# Replacing residues in an antibody Fv against hydrogenase maturation protease

The target is hydrogenase maturation protease from Ectothiorhodospira, or possibly one domain of it.

Target sequence: MGVLVIGIGSPFGEDTLGWEAVETLPPISGVNTLTLDRPGAGLIEAMKEQHSVILVDAMDAGGPPGAVHALSMDDLVHPDTTVSSHNLGVVGALALGKAMGVLPPTVHIIGIQMGSTPMPDEIRKSALARIHQQIRDWIS

Starting Fv, numbered sequentially along each chain: VH: QVQLQQPGAELVKPGASVKLSCKASGYTFTSHFMHWVKQRPGRGLEWIGRIYPLYGVTAYNEKFKSKATLQVDKPSSTAYMQLSSLTSEDSAVYYCARRNVPPTHGLDYWGQGTTLTVSS VL: QAVVTQESALTTSPGETVTLTCRSSTGAITILHYANWVQEKPDHLFTGLIGGNNIRFPGVPARFSGSLIGDKAALTITGGQTEDEAIYFCALYQNNVMVFGGGTKLTVL

Predicted starting complex, target first:
Amino acid sequence: MGVLVIGIGSPFGEDTLGWEAVETLPPISGVNTLTLDRPGAGLIEAMKEQHSVILVDAMDAGGPPGAVHALSMDDLVHPDTTVSSHNLGVVGALALGKAMGVLPPTVHIIGIQMGSTPMPDEIRKSALARIHQQIRDWIS
Amino acid sequence: QVQLQQPGAELVKPGASVKLSCKASGYTFTSHFMHWVKQRPGRGLEWIGRIYPLYGVTAYNEKFKSKATLQVDKPSSTAYMQLSSLTSEDSAVYYCARRNVPPTHGLDYWGQGTTLTVSS
Amino acid sequence: QAVVTQESALTTSPGETVTLTCRSSTGAITILHYANWVQEKPDHLFTGLIGGNNIRFPGVPARFSGSLIGDKAALTITGGQTEDEAIYFCALYQNNVMVFGGGTKLTVL
């Protein structure tokens, strides 16, 4: 059974981190990767017929810039968590997919905490390394 | 305007190494992956590998893992490919090509190529 | 490793529509492959045309369009012109590996 890792981002500012994480991920047997430009409902189409999906996206969870959060669907739909829901595209699309009954059996989310200023290269590199390790941990 | 400048030709002896250059201009060098491609007559195009200049992270075609090493020099906006243990099979035109950002991922701008001749 | 197959040669006439195809030995070409198309003209002049299966690069004439049709990627030239005579390569990029097709020589008579 395969795993699809989806990096979500845009060309603006620091919103490329999800793309960078996926594009720098060393090859893993049984793992496909995909990068999407803020897909909205297109995220549901990309996830259809997949067994396991890992989403990587920039988020505002109230932590220090570069912090990496390993999240589940429950983390996103319960607003009392430390997880911010400010990334409406991902949350809205996931909620719609769940309501339609078309989400994969397994959905993992990795959030990368954004800051108001460009992240220093060393912090960014460390965040990418932690994201890669989390992906490997979930796959093994 | 985006430009990728490559030397036109290199002549080297068998068994030697060579370092091919690709100087980028007209865009932020660290924002795009750089790919390297080999072309021999009748053989079409062979993908060698790519490098992400910001971090120096590479991926290679398995055929070229022991042949090619990709590097960048960020201050000069220059990508490099070193080819080792040269043989006549390495005589070819070598291109650098920039990959556009997601969602396109295509090779949008190409260098004019360096013709490498490995003379026995 | 995947083998990417293209027509070796196609002939068209000015004003006609022609479609070049690209097929993978590993199965259907999907959004995971980011099919891209590159034009080679004489003296090794390479120009990117299409990426992301269907997205034209800036400056590429509107007569060029990319699509996924069935299991294949396709490049359609609507109303071909004499300057479109060239070799066209498709490439698939998946999981940090890019594979080129063998190229299609398009002749415009």

All structures and binding outcomes here are computer predictions, not measurements.

## Step 1: Heavy-chain Val101 to Gly

The starting Fv is the first reference, the design to beat. Its heavy-chain Val101, in CDR-H3, makes no consistent contact with the target. After replacement with Gly, is the Fv predicted to bind more or less avidly?

Prediction: Less avidly, it seems, and the reference stays. No reliable pose emerges, and the contacts do not explain the loss, though glycine may make the loop too flexible.

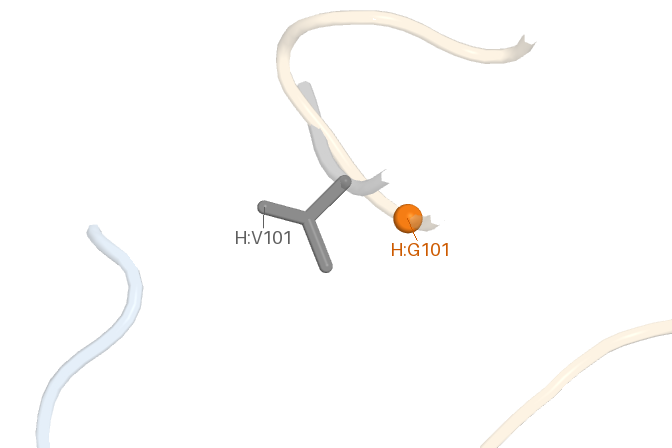
Heavy-chain Val101 to Gly, with no target residue near enough to draw; close-ups show old side chains in gray, new ones in orange and target residues in blue. Each close-up shows one of several predicted models, with close polar atoms joined by dashes; the description keeps to bonds found in a majority of the models.

## Step 2: Light-chain Ile31 to Pro

Light-chain Ile31, in CDR-L1, rests against target Leu34. Assume Pro takes its place. Is binding predicted to drop?

Prediction: Yes, it is predicted to drop, so Ile31 remains. The variant's placement is uncertain. Proline restricts the backbone and may bend the loop away from this target strand.

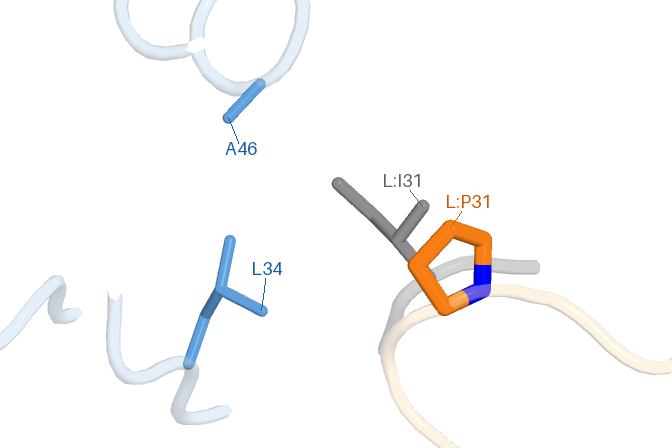
Light-chain Ile31 to Pro, with target Leu34 and Ala46.

## Step 3: Light-chain Ile31 to Tyr

Is modelled binding enhanced when light-chain Ile31, the nonpolar partner of target Leu34, becomes Tyr?

Prediction: No, it is diminished, and the reference holds. The new contacts cannot be assigned with confidence, but a large, rigid ring may fit poorly where isoleucine sits.

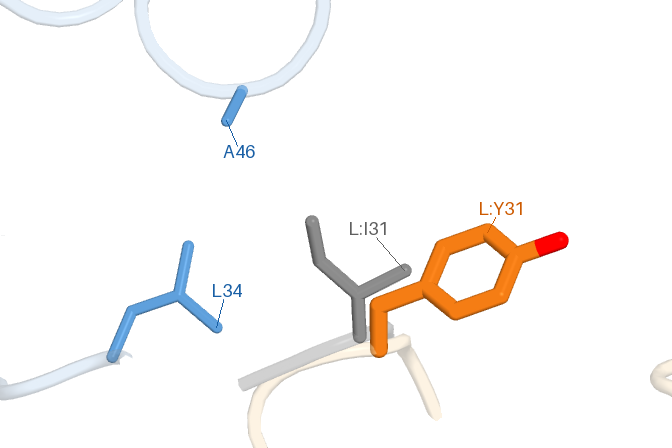
Light-chain Ile31 to Tyr, with target Leu34 and Ala46.

## Step 4: Heavy-chain Arg99 to Glu and light-chain Ile31 to Phe

Heavy-chain Arg99, in CDR-H3, forms a salt bridge with target Glu23, while light-chain Ile31 meets target Leu34. With Glu and Phe in their respective places, can the variant be expected to out-bind the reference?

Prediction: No, it falls short, and neither replacement is kept. There is no dependable pose. The new glutamate may repel target Glu23, or the ring may crowd its neighbours; the effects cannot be separated.

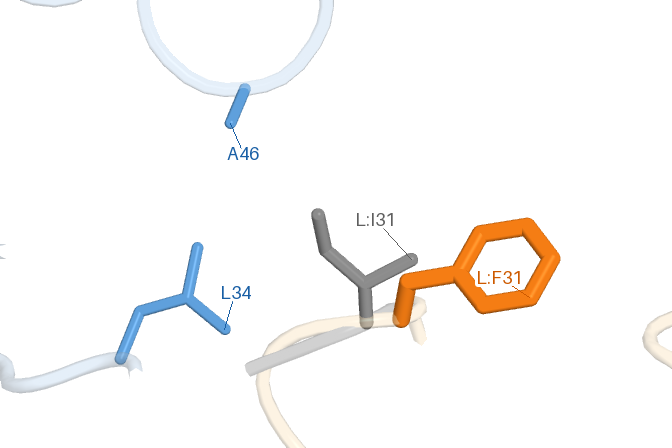
Light-chain Ile31 to Phe, with the variant laid onto the earlier design's pose beside target Leu34 and Ala46.

## Step 5: Light-chain Ile31 to Leu

After light-chain Ile31 becomes Leu at its contact with target Leu34, is the Fv predicted to bind more or less avidly?

Prediction: Apparently neither; computed binding looks unchanged, and the reference keeps Ile31. Leucine lies against the same target residue, probably because it offers similar size and nonpolar character.

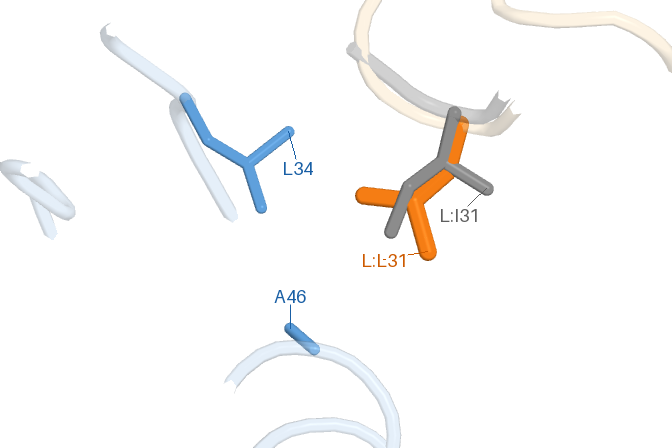
Light-chain Ile31 to Leu, with target Leu34 and Ala46.

## Step 6: Heavy-chain Pro103 to Asn and light-chain Tyr34 to Phe

Heavy-chain Pro103, in CDR-H3, touches target Asp37. Light-chain Tyr34, in CDR-L1, leans on target Leu34 and hydrogen-bonds to the backbone and side chain of Thr35. Assume they become Asn and Phe, respectively. Is binding predicted to drop?

Prediction: Yes, a drop is expected, and both are set aside. The complex is too uncertain to interpret. Losing either proline's stiffness or tyrosine's hydroxyl could matter, but this step isolates neither.

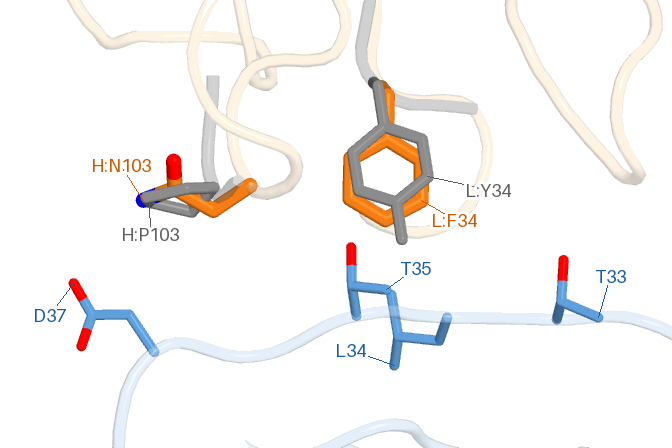
Light-chain Tyr34 to Phe and heavy-chain Pro103 to Asn, laid onto the earlier design's pose with target Thr33, Leu34, Thr35 and Asp37.

## Step 7: Heavy-chain His105 to Asn and light-chain Tyr93 to Phe

Heavy-chain His105, in CDR-H3, hydrogen-bonds to target Thr35, and light-chain Tyr93, in CDR-L3, only grazes target Glu23. Is predicted binding enhanced by making them Asn and Phe, respectively?

Prediction: Yes, enhanced, and this variant becomes the reference. Heavy-chain Asn105 hydrogen-bonds to target Glu23 instead of Thr35, while light-chain Phe93 still only grazes Glu23. An amide is a suitable donor for a carboxylate, which may help, but neither replacement can take the credit alone.

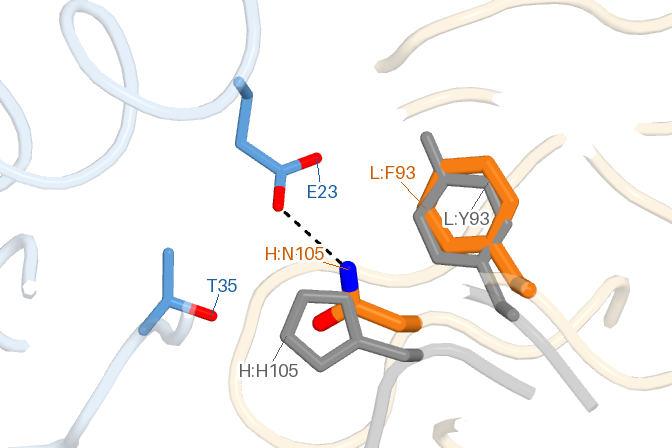
Heavy-chain His105 to Asn and light-chain Tyr93 to Phe, with target Glu23 and Thr35.

## Step 8: Light-chain Asn95 to Lys

Light-chain Asn95, in CDR-L3, hydrogen-bonds to target Asn32 and the backbone of Thr33. Can a Lys variant out-bind the reference in the model?

Prediction: No, it falls far short and is discarded. No trustworthy pose results. Asparagine's short amide both donates and accepts hydrogen bonds, a pairing with the target strand that a long, charged lysine probably cannot reproduce.

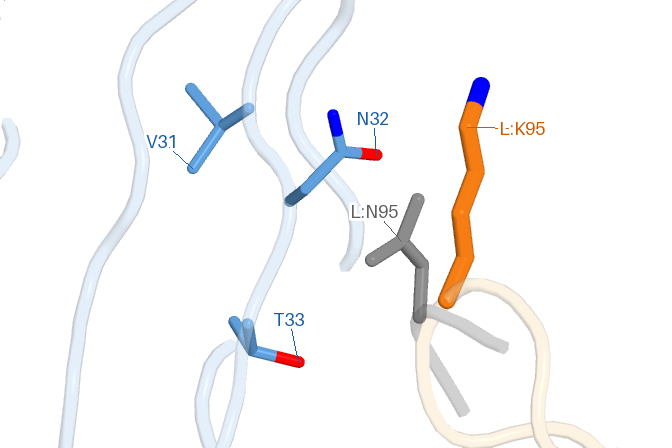
Light-chain Asn95 to Lys, with target Val31, Asn32 and Thr33.

## Step 9: Heavy-chain Phe33 to Asn

Heavy-chain Phe33, in CDR-H1, presses against Glu23 on a target helix. After replacement with Asn, is the Fv expected to bind more or less avidly?

Prediction: Much less avidly, it seems, so Phe33 stays. The variant cannot be placed reliably. A small polar amide presumably lacks the broad surface that the ring presents to the helix.

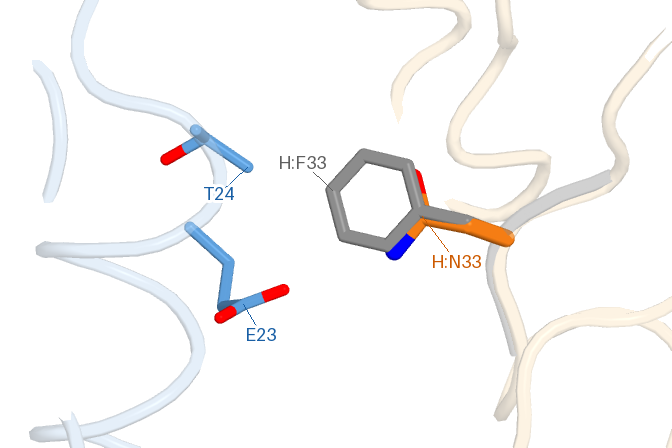
Heavy-chain Phe33 to Asn, laid onto the earlier design's pose with target Glu23 and Thr24.

## Step 10: Heavy-chain Leu54 to Arg

Heavy-chain Leu54, in CDR-H2, just brushes target Glu20, Asp121 and Arg124. Assume Arg is introduced here. Is binding predicted to drop?

Prediction: No, it is predicted to rise sharply, giving a new reference. Heavy-chain Arg54 forms salt bridges with target Glu20 and Asp121 and lies against the latter. Nearby, heavy-chain Tyr55 gains packing with target Glu20, while heavy-chain Tyr52 loses it with target Thr24. Engaging both acids apparently outweighs the like charge of neighbouring target Arg124.

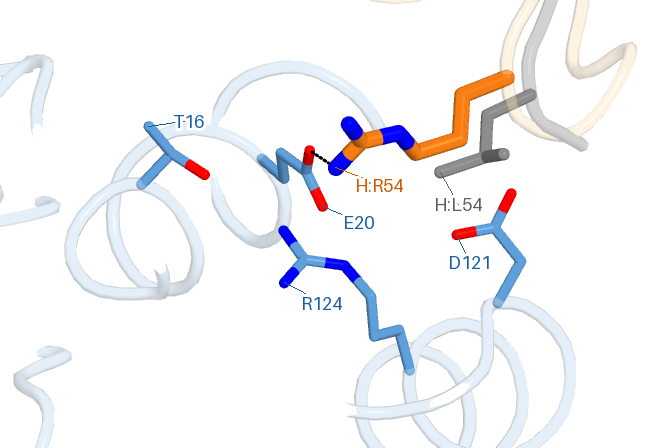
Heavy-chain Leu54 to Arg, with target Thr16, Glu20, Asp121 and Arg124.

## Step 11: Heavy-chain Pro103 to Val and light-chain Ile31 to Asn

In this reference, heavy-chain Pro103 only skims target Asp37, and light-chain Ile31 sits against target Leu34. Is computed binding enhanced by Val and Asn in their respective places?

Prediction: No, it is essentially unaltered, and the reference stands. Heavy-chain Val103 contacts target Trp19, Thr35, Leu36 and Asp37, while heavy-chain Pro102 gains contact with target Glu23 and a hydrogen bond from its backbone to Thr35. However, light-chain Asn31 scarcely reaches target Leu34, and heavy-chain Asn105 loses its bond to target Glu23. Gains and losses may cancel.

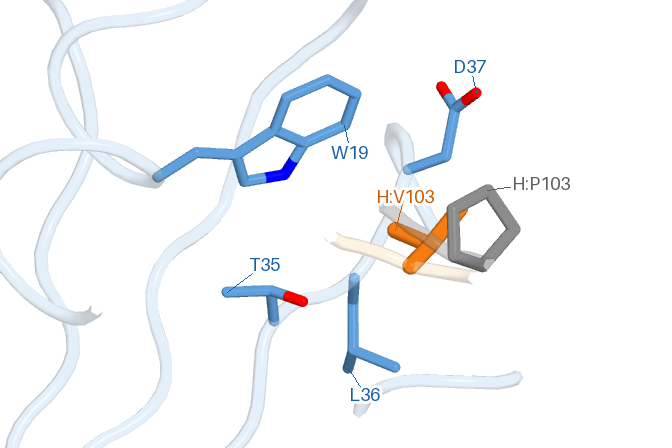
Heavy-chain Pro103 to Val, with target Trp19, Thr35, Leu36 and Asp37.

## Step 12: Heavy-chain Arg99 to Ala

Heavy-chain Arg99 still forms its salt bridge with target Glu23. Can an Ala variant be expected to out-bind the reference?

Prediction: Yes, it can, and it becomes the reference. Alanine makes no lasting target contact, but heavy-chain Arg50 takes over the salt bridge. Heavy-chain Arg54 and Pro102 also settle against target Arg124 and Glu23, respectively. Removing a bulky, competing positive charge may let these residues fit better.

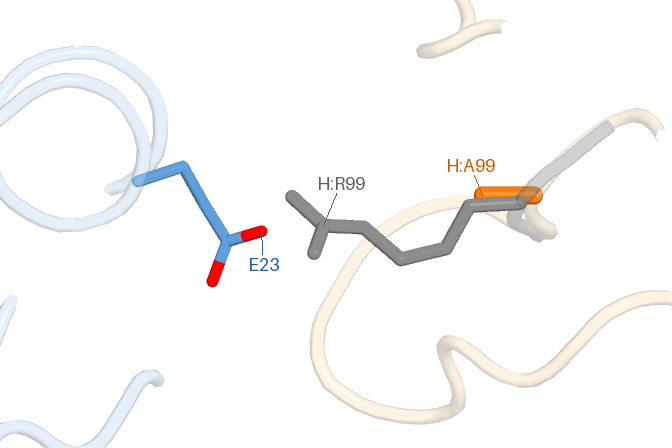
Heavy-chain Arg99 to Ala, with target Glu23.

## Step 13: Heavy-chain Tyr55 to Pro

Heavy-chain Tyr55, in CDR-H2, hydrogen-bonds to target Glu20 and Arg124 and lies against both, as well as Lys125 and Leu128. With Pro here, is the Fv predicted to bind more or less avidly?

Prediction: Far less avidly, it seems, so Tyr55 remains. Proline touches target Asp121, Arg124, Lys125 and Leu128 but lacks the hydrogen bonds. Heavy-chain Arg54 trades its salt bridge to target Asp121 for one to Glu14. Heavy-chain Lys74 pairs with Asp121 instead, and heavy-chain Phe33 reaches target Thr24. These shifts apparently cannot compensate for the missing ring and hydroxyl.

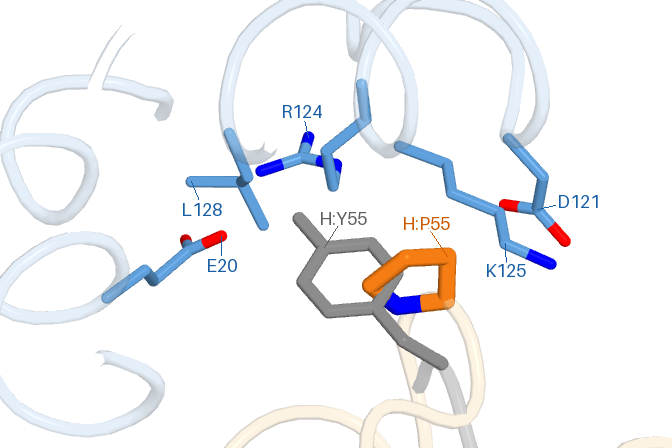
Heavy-chain Tyr55 to Pro, with target Glu20, Asp121, Arg124, Lys125 and Leu128.

## Step 14: Light-chain Tyr34 to Phe

Light-chain Tyr34 contacts target Leu34 and hydrogen-bonds to Thr35. Assume Phe is introduced, this time alone. Is binding predicted to drop?

Prediction: No, it is predicted to stay level, and the reference retains Tyr34. The ring still meets target Leu34 without the bonds to Thr35. Light-chain Asn96 gains hydrogen bonds to the target backbone at Val22 and Glu23 and rests against Glu23. Either the hydroxyl contributes little or these contacts may offset its loss.

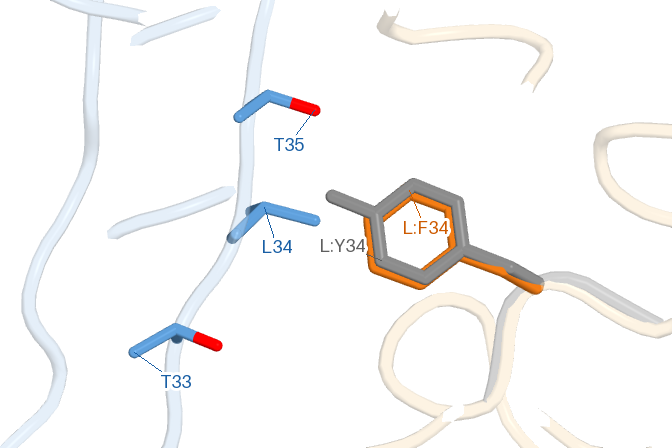
Light-chain Tyr34 to Phe, with target Thr33, Leu34 and Thr35.

## Step 15: Heavy-chain Pro103 to Asn

Heavy-chain Pro103 now nestles against target Trp19 and Asp37. Is modelled binding enhanced by the Asn replacement alone?

Prediction: No, it is diminished, and Pro103 stays. Asparagine's backbone hydrogen-bonds to target Glu23, but the packing disappears, and light-chain Asn95 loses a bond to the backbone of target Val31. Since valine is tolerated in step 11, albeit with another replacement, this site may prefer a compact nonpolar side chain.

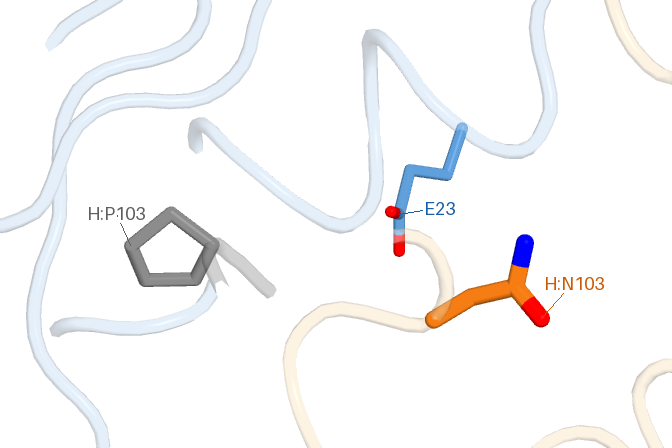
Heavy-chain Pro103 to Asn, with the old binder laid onto the new pose beside target Glu23.

## Step 16: Heavy-chain Tyr55 to Glu

Heavy-chain Tyr55 spans target Glu20, Arg124, Lys125 and Leu128. Can a Glu variant out-bind the reference in the model?

Prediction: No, it falls far short, leaving the reference unchanged. Its pose is unresolved. Although target Arg124 and Lys125 are positive, glutamate gives up the aromatic surface and may repel target Glu20.

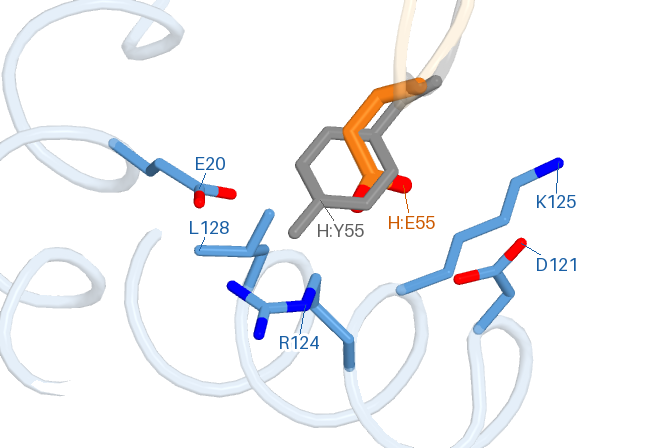
Heavy-chain Tyr55 to Glu, with target Glu20, Asp121, Arg124, Lys125 and Leu128.

## Step 17: Heavy-chain Arg50 to Ser

Heavy-chain Arg50, in CDR-H2, forms a salt bridge with target Glu23 and hydrogen-bonds to its backbone. After replacement with Ser, is the Fv expected to bind more or less avidly?

Prediction: Less avidly, it seems, so Arg50 is kept. Serine makes no consistent target contact, and heavy-chain Arg54 loses its packing against target Arg124. A short, neutral side chain probably leaves target Glu23 without a charged partner.

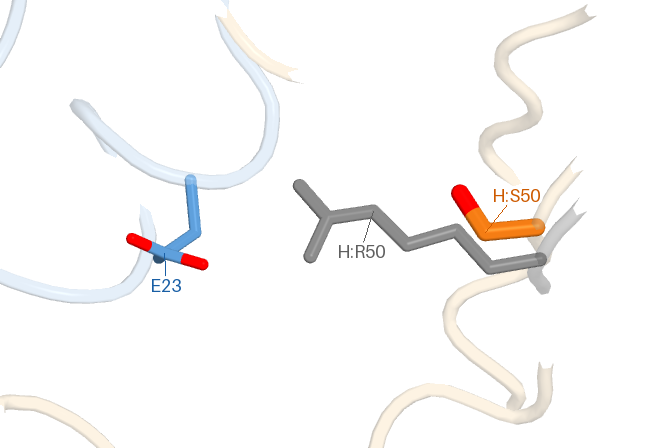
Heavy-chain Arg50 to Ser, with target Glu23.

## The resulting design

The best design is the reference from step 12, predicted to bind far better than the start through a confidently modelled interface. It carries heavy-chain Leu54 to Arg, Arg99 to Ala and His105 to Asn, plus light-chain Tyr93 to Phe.

Final Fv: VH: QVQLQQPGAELVKPGASVKLSCKASGYTFTSHFMHWVKQRPGRGLEWIGRIYPRYGVTAYNEKFKSKATLQVDKPSSTAYMQLSSLTSEDSAVYYCARANVPPTNGLDYWGQGTTLTVSS VL: QAVVTQESALTTSPGETVTLTCRSSTGAITILHYANWVQEKPDHLFTGLIGGNNIRFPGVPARFSGSLIGDKAALTITGGQTEDEAIYFCALFQNNVMVFGGGTKLTVL

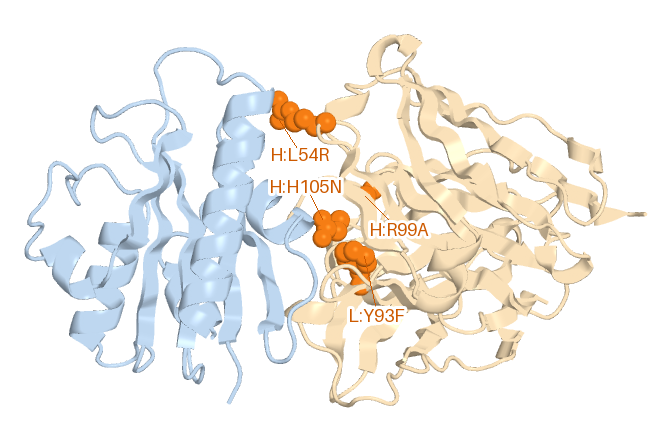
The whole final complex, with the target pale blue, the binder pale orange and side chains that differ from the start as orange spheres.

## What does this target want from a binder?

At the target's helices, the predictions favor well-placed positive charges and aromatic rings. Heavy-chain Arg54 bridges target Glu20 and Asp121, and heavy-chain Arg50 pairs with target Glu23, with Ala preferred over another Arg at heavy-chain position 99. Heavy-chain Phe33 and Tyr55 supply the rings, and every replacement tried there is very costly. Heavy-chain Asn105 and light-chain Phe93 are supported only as a pair.

Along the target's strand, the predictions favor a short hydrogen-bonding amide at light-chain position 95, Ile or Leu at light-chain position 31, and compact nonpolar packing at heavy-chain position 103. Either Tyr or Phe serves at light-chain position 34.

The predictions argue against Pro or Tyr at light-chain position 31 and Lys at 95. On the heavy chain, they disfavor Asn at 33 or 103, Ser at 50, Pro or Glu at 55, and Gly at 101, even though the valine there has no consistent target contact.